# Fitting a minibinder to a WXG100 protein

How can a small protein grip a surface where oily and aromatic side chains lie among polar and charged ones? It must cover the first kind without stranding the second away from water. Our target, a largely helical WXG100 family type VII secretion protein from Mycobacteroides, poses this problem to a three-helix minibinder of 92 residues.

Target sequence: MGDYKFDINGMDPNARSDAADAASKIVHMSENAGHIQAADMLRARDHFDAALRQWGEPPSMEGWGDLPTGQDVSKQYQQSHQVTRGLLTSMRATCQQLADHFLAMEMLYLNTEERNGRRINPYKDGTTTVGY

Starting binder: DSGLTPAELQRKLDKQALALMIKAIKGMPAIFKAKSLEQAEEAAEKGRKTIKEIENFLKKHGKIISNFSRKSLKDLVKNLKNLIKIVELAAQ

Predicted complex (target, then binder):
Amino acid sequence: MGDYKFDINGMDPNARSDAADAASKIVHMSENAGHIQAADMLRARDHFDAALRQWGEPPSMEGWGDLPTGQDVSKQYQQSHQVTRGLLTSMRATCQQLADHFLAMEMLYLNTEERNGRRINPYKDGTTTVGY
Amino acid sequence: DSGLTPAELQRKLDKQALALMIKAIKGMPAIFKAKSLEQAEEAAEKGRKTIKEIENFLKKHGKIISNFSRKSLKDLVKNLKNLIKIVELAAQ
């Protein structure tokens, strides 16, 4: 739950190419900037994952069907619940992709595989203040 | 003047956008779990304040932040507005 092992060789080739392009445009990168930004994204990913677990299945709609409009409200509520679940899923996935992007970009900027396969604890790694 | 490059400014504002996304999401359970008119009104009020905060942020910084942050905030506002509308209708 807290650790994440990043392997640049396991990235989607298009995502890795995007990271390489981004890295090629960097003039200066602050020390550990990619690591710090990835940790921020992994913490956000965990927030969205926790929200998904709490979102779960729609709660009981008992009482909503007692009035003529209750079935319409219940249907709209179920649809809104599914839309929200989809949005949370997309946000979780995007945070993971951004974390991978920042880690790959940093590795490629530094032109090293030394950091490949490192485990990242987003609640310990990247809590250090880095200029701004 | 912060002295930030455009890329540094975008990253700073993307972190603020993410905090707003998390704030909006943490507030959603209270809205859809409201079981009384008082709870529904309270949750809707808090939701509307969060929506206004996000909309103001988008107006001020929307062109600077990443496409992900912009789309996520816009989608959250749309979903939050829909959820508030549904809960208030159900509370009537």

All structures and binding effects here are computed, and none has been tested experimentally. Each step makes one binder mutation in the best design so far, called the reference.

## 1. What does Glu8→Asp do?

Predicted binding is essentially unchanged, so the reference stays. Glu8, in the binder's first helix, rests against target Tyr132, while the shorter aspartate keeps no steady contact. That interaction appears dispensable.

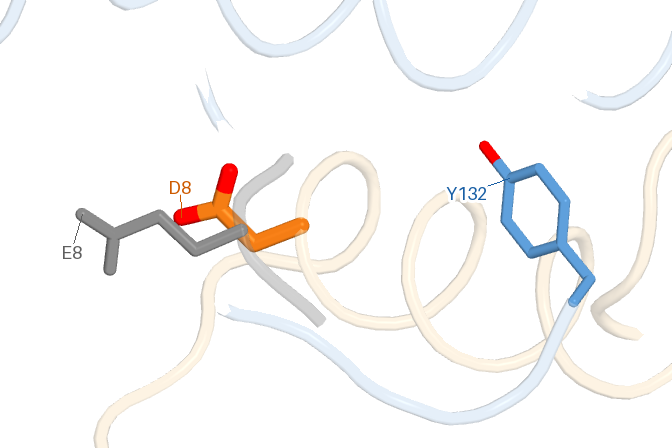
Glu8→Asp beside target Tyr132, with the old side chain gray, the new one orange and target residues blue. These views use one predicted model apiece and draw its polar contacts as dashes; the text follows the consensus of the predictions, so the two can differ.

## 2. How does Ile22→Gly fare?

It comes out behind in the prediction. Ile22, in helix 1, packs against target His47, and with glycine the model finds no reliable placement for the binder. Losing the side chain and loosening the helix may both contribute.

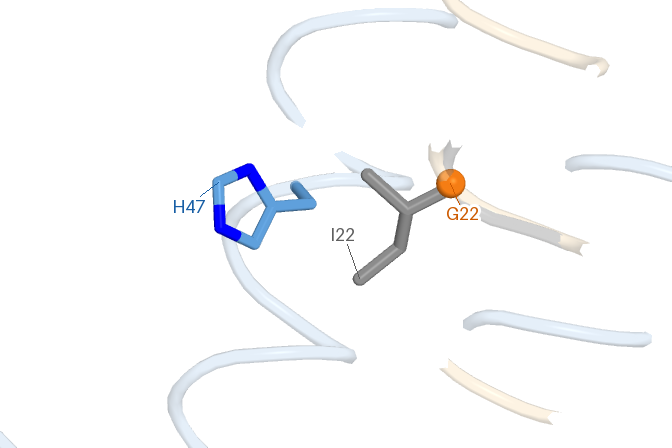
Ile22→Gly overlaid on the earlier pose, with target His47.

## 3. What follows from Lys15→Thr?

The mutation is predicted to weaken binding. Lys15, also in helix 1, forms a salt bridge with target Asp40. Short, neutral threonine cannot supply that charge pairing, which may be why the binder's placement becomes uncertain.

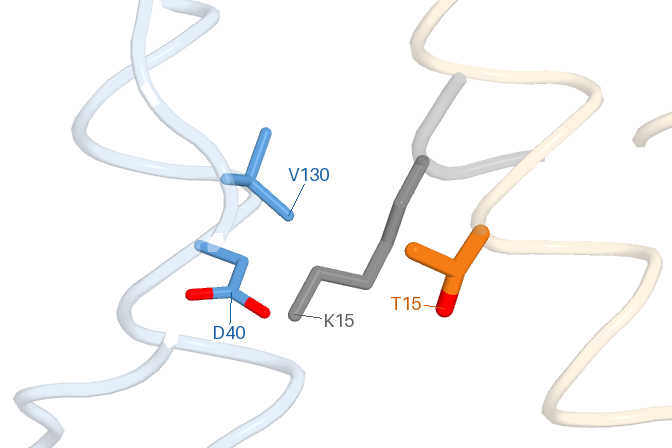
Lys15→Thr with target Asp40 and Val130.

## 4. What is the effect of Ile86→Tyr?

This variant is predicted to bind worse. Ile86, in helix 3, sits against target Gln76 and Tyr77. Tyrosine yields no dependable pose, perhaps because its large, polar-tipped ring fits the space poorly.

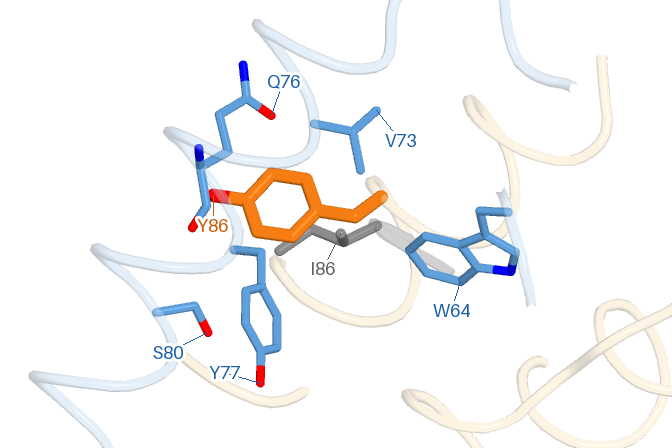
Ile86→Tyr with target Trp64, Val73, Gln76, Tyr77 and Ser80.

## 5. What happens with Pro29→Arg?

The design is predicted to bind far more tightly and becomes the reference. Pro29, in helix 1, has no steady target contact, whereas arginine hydrogen-bonds to target Gln54 and lies against Trp55. Elsewhere, binder Met28 trades target Trp55 for Thr84, binder Phe32 gains target Ser80, and binder Leu37 reaches target Trp64. Proline disrupts helical hydrogen bonding, so its removal may matter as much as arginine's arrival.

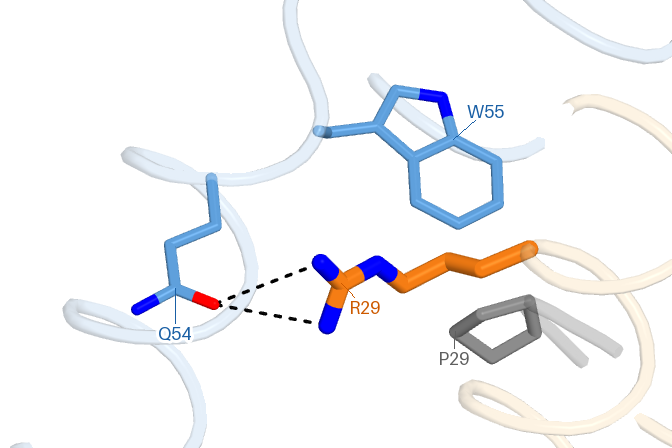
Pro29→Arg with target Gln54 and Trp55.

## 6. How does Met28→Ile compare?

It is predicted to bind more weakly than the new reference. Met28, in helix 1, packs against target Thr84, while isoleucine meets target Phe48 and Met91 in a different pose. A flexible, unbranched chain may suit the reference arrangement better.

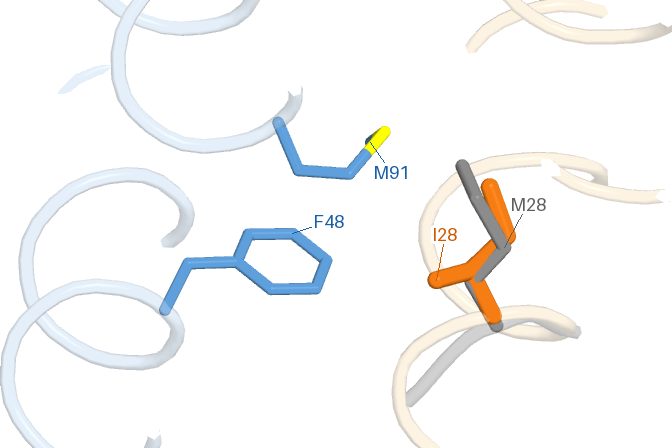
Met28→Ile with target Phe48 and Met91, the old binder overlaid on the new pose.

## 7. What comes of Met21→Val?

The variant falls far behind in the prediction. Met21, in helix 1, only grazes target Phe48, and valine lies against target Leu98 with the binder docked differently. So light an original contact does not explain so large a loss.

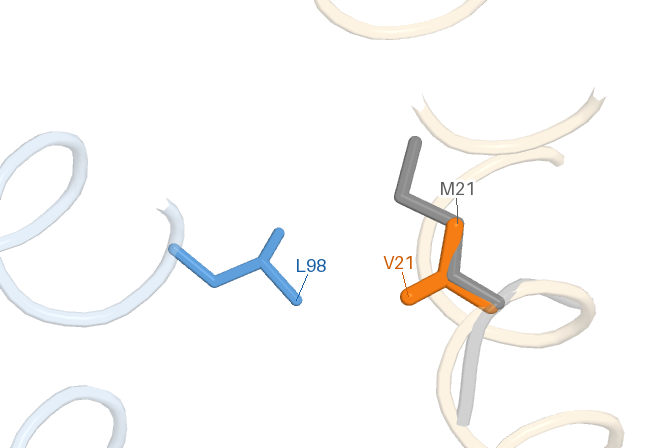
Met21→Val with target Leu98, shown in the new pose.

## 8. What does Leu37→Thr change?

It is predicted to weaken binding greatly. Leu37, in helix 2, packs against target Trp64, whereas threonine merely brushes target Gly63 in another pose. A smaller, more polar side chain probably covers the tryptophan ring less well.

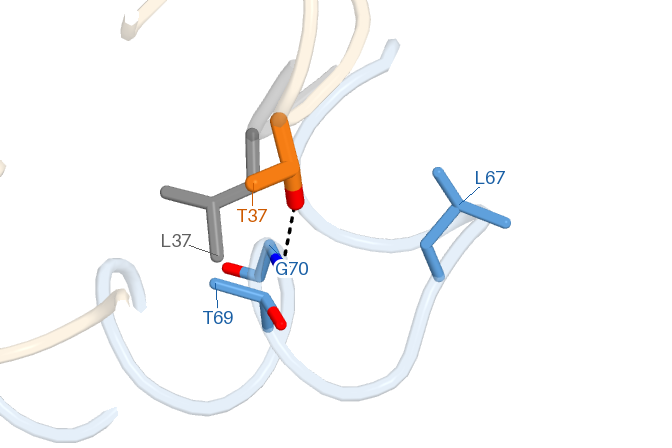
Leu37→Thr with target Leu67, Thr69 and Gly70, shown in the new pose.

## 9. Where does Leu18→Ala lead?

It comes out about level in the prediction, and the reference stands. Leu18, in helix 1, contacts target Ala44 and Phe48, while alanine meets target Phe102. Because the pose differs, the tie says little about whether the original arrangement needs leucine.

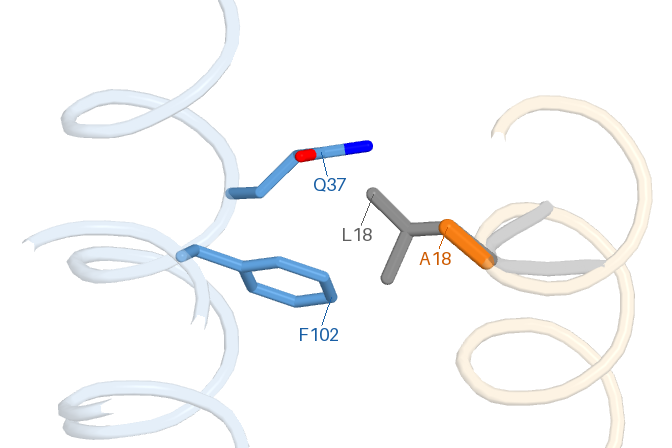
Leu18→Ala with target Gln37 and Phe102, shown in the new pose.

## 10. How does Phe32→Leu turn out?

This design is predicted to bind much worse. Phe32, in helix 1, nestles among target Trp55, Pro59, Tyr77, Ser80 and His81, and its backbone hydrogen-bonds to Tyr77. With leucine the binder shifts: the residue touches target Trp55 and Leu88, and binder Arg11 leaves target Gln37. This aromatic-rich pocket seems to favor a broad, flat ring.

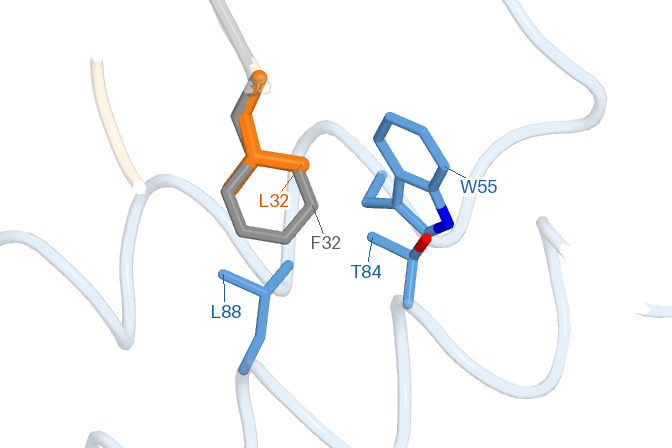
Phe32→Leu with target Trp55, Thr84 and Leu88, shown in the new pose.

## 11. What about Ile86→Ala?

It is predicted to bind far more weakly. Alanine removes most of the side chain that meets target Gln76 and Tyr77, and no credible pose emerges. Together with step 4, this suggests a site suited to a medium-sized hydrophobic residue.

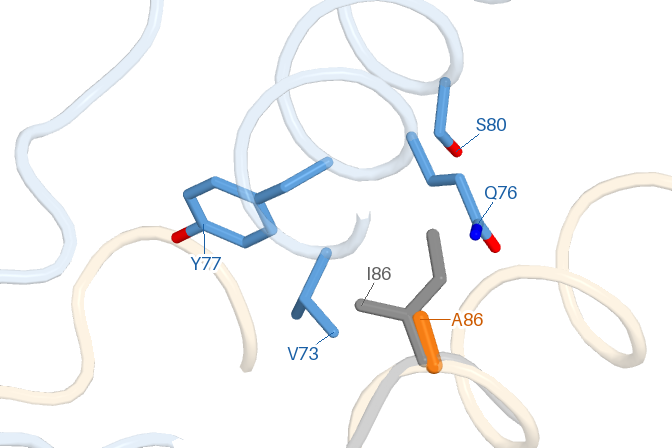
Ile86→Ala overlaid on the earlier pose, with target Val73, Gln76, Tyr77 and Ser80.

## 12. What results from Ala90→Gly?

The mutation is predicted to weaken binding sharply. Ala90, near the end of helix 3, touches target Trp64. Glycine holds no steady contact, and the binder docks differently. The methyl group may both cover the ring and keep the helix from fraying.

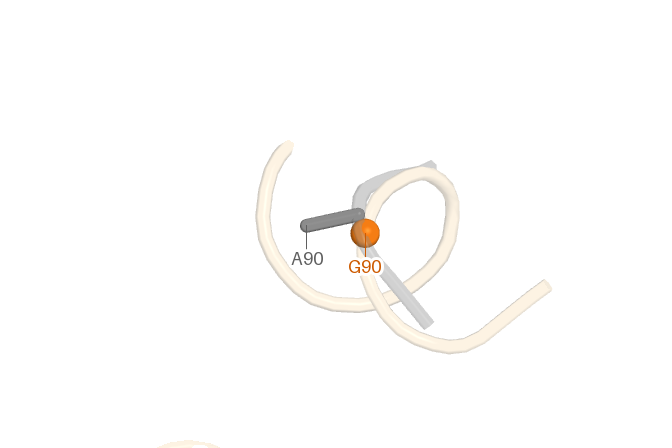
Ala90→Gly, shown in the new pose.

## 13. How does Phe32→Val perform?

It comes out far behind in the prediction. Valine keeps no lasting contact with the target, giving up phenylalanine's pocket around Trp55 and Tyr77. The binder shifts, and its Phe68 loses target Cys95. As with leucine, hydrophobicity alone appears insufficient.

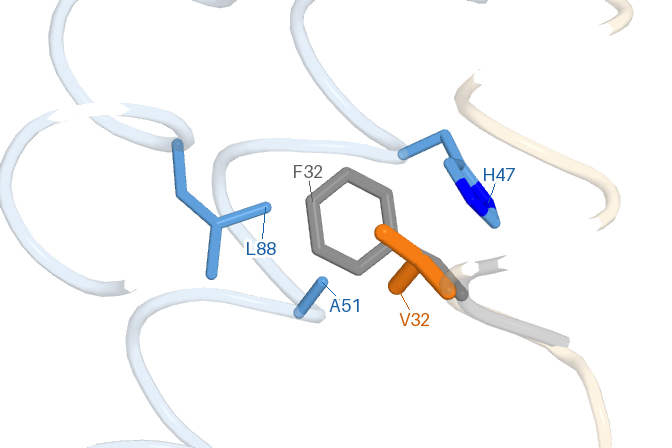
Phe32→Val with target His47, Ala51 and Leu88, shown in the new pose.

## 14. What happens with Arg29→Ile?

Predicted binding is about the same, so arginine stays. Its contacts with target Gln54 and Trp55 give way to isoleucine packing against target Ala44, His47, Phe48 and Tyr132 in another pose. The tie fits the idea that removing proline helps in step 5, although the changed pose leaves this uncertain.

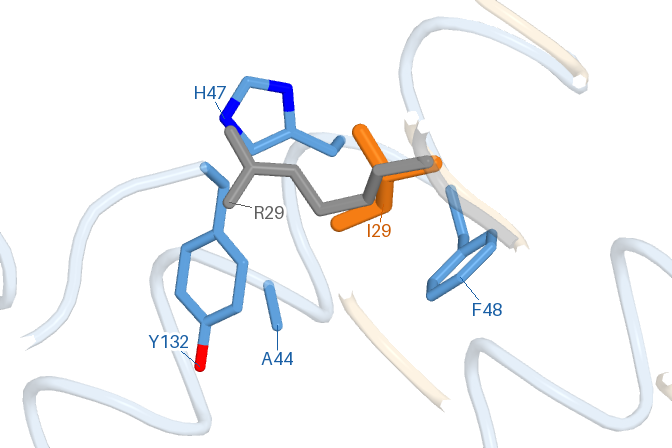
Arg29→Ile with target Ala44, His47, Phe48 and Tyr132, shown in the new pose.

## 15. What does Ile25→Phe do?

The variant is predicted to bind far worse. Ile25, in helix 1, fits against target Phe48 and Leu88. Phenylalanine instead meets target Met41, Cys95 and Leu98 in a different pose, suggesting that the ring is too bulky for the original site.

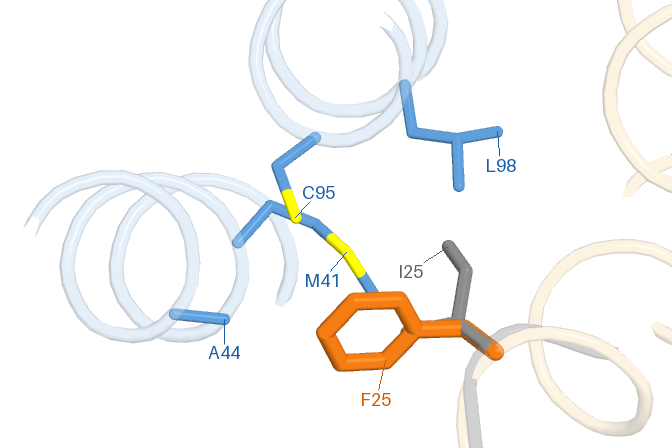
Ile25→Phe with target Met41, Ala44, Cys95 and Leu98, shown in the new pose.

## 16. How does Asn79→Thr fare?

It is predicted to strengthen binding greatly and becomes the reference. Asn79, in helix 3, only skims target Ser80, Val83, Thr84 and Leu87. Threonine packs against Thr84, and its methyl group plausibly suits this partly nonpolar patch better than an amide. Meanwhile, binder Arg11 leaves target Gln37 and approaches target Arg43, so the predicted gain comes despite a close pair of like charges.

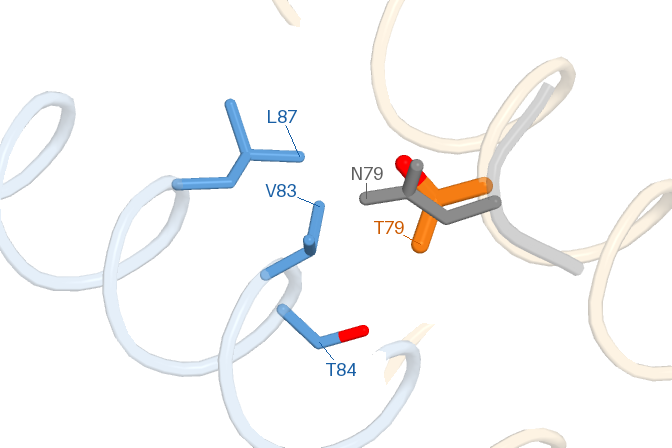
Asn79→Thr with target Val83, Thr84 and Leu87.

## 17. What follows from Phe32→Gln?

This variant is predicted to bind much more weakly. The binder shifts, taking residue 32 out of the pocket around target Trp55 and Tyr77. Glutamine lies against target Ala44, His47 and Phe48, hydrogen-bonding to the Ala44 backbone. Binder Ile31 loses its backbone hydrogen bond to target Tyr77, and binder Ser72 leaves target Met91. The new polar contact seems a poor substitute for the ring.

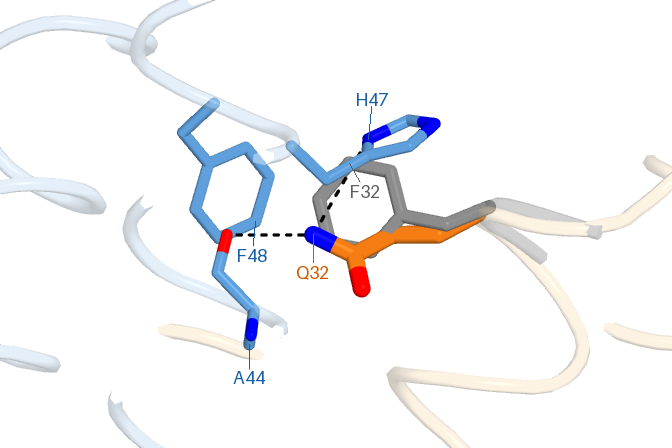
Phe32→Gln with target Ala44, His47 and Phe48, shown in the new pose.

## 18. What is the effect of Ser36→Ile?

It lands far behind in the prediction. Ser36, in the loop after helix 1, lightly touches target Gly63 and Trp64, while isoleucine has no steady partner. Binder Ser72 and Thr79 lose target Met91 and Thr84, respectively, and binder Arg11 moves away from target Arg43. A bulky, branched residue may distort the loop and unsettle distant packing.

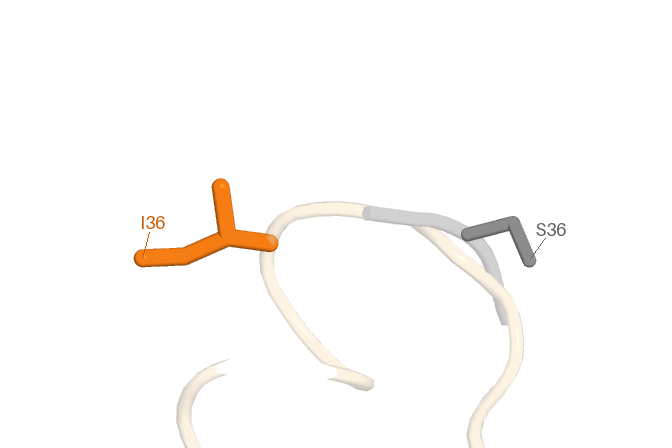
Ser36→Ile, shown in the new pose.

## What this target wants from a binder

The best design, from step 16, carries Pro29→Arg and Asn79→Thr and is predicted to bind far better than the start.

Final binder: DSGLTPAELQRKLDKQALALMIKAIKGMRAIFKAKSLEQAEEAAEKGRKTIKEIENFLKKHGKIISNFSRKSLKDLVKTLKNLIKIVELAAQ

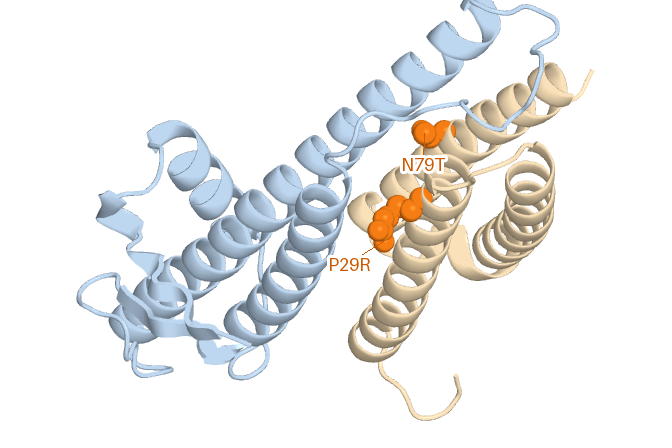
The whole final complex, with the target pale blue, the binder pale orange and the side chains that differ from the start as orange spheres.

The predictions favor a mostly hydrophobic interface built on binder helices 1 and 3. Binder Phe32 supplies an aromatic ring to the pocket around target Trp55 and Tyr77. Medium-sized aliphatic side chains suit binder positions 22, 25 and 86, facing target His47, Phe48 and Tyr77, respectively. Binder Leu37 and Ala90 cover target Trp64, and methionine is preferred at binder positions 21 and 28. Binder Phe68 and Leu76 extend the packing toward target Leu98 and Met91, though neither is varied here.

Among polar residues, the models favor binder Thr79 against target Thr84, a small Ser36 in the binder's loop, and positive charge near target Asp40, supplied by binder Lys15 at the start and Arg11 at the end. They disfavor proline at binder position 29, glycine at helical contacts, larger rings in place of snug isoleucines, and trading Phe32 for a smaller or polar side chain.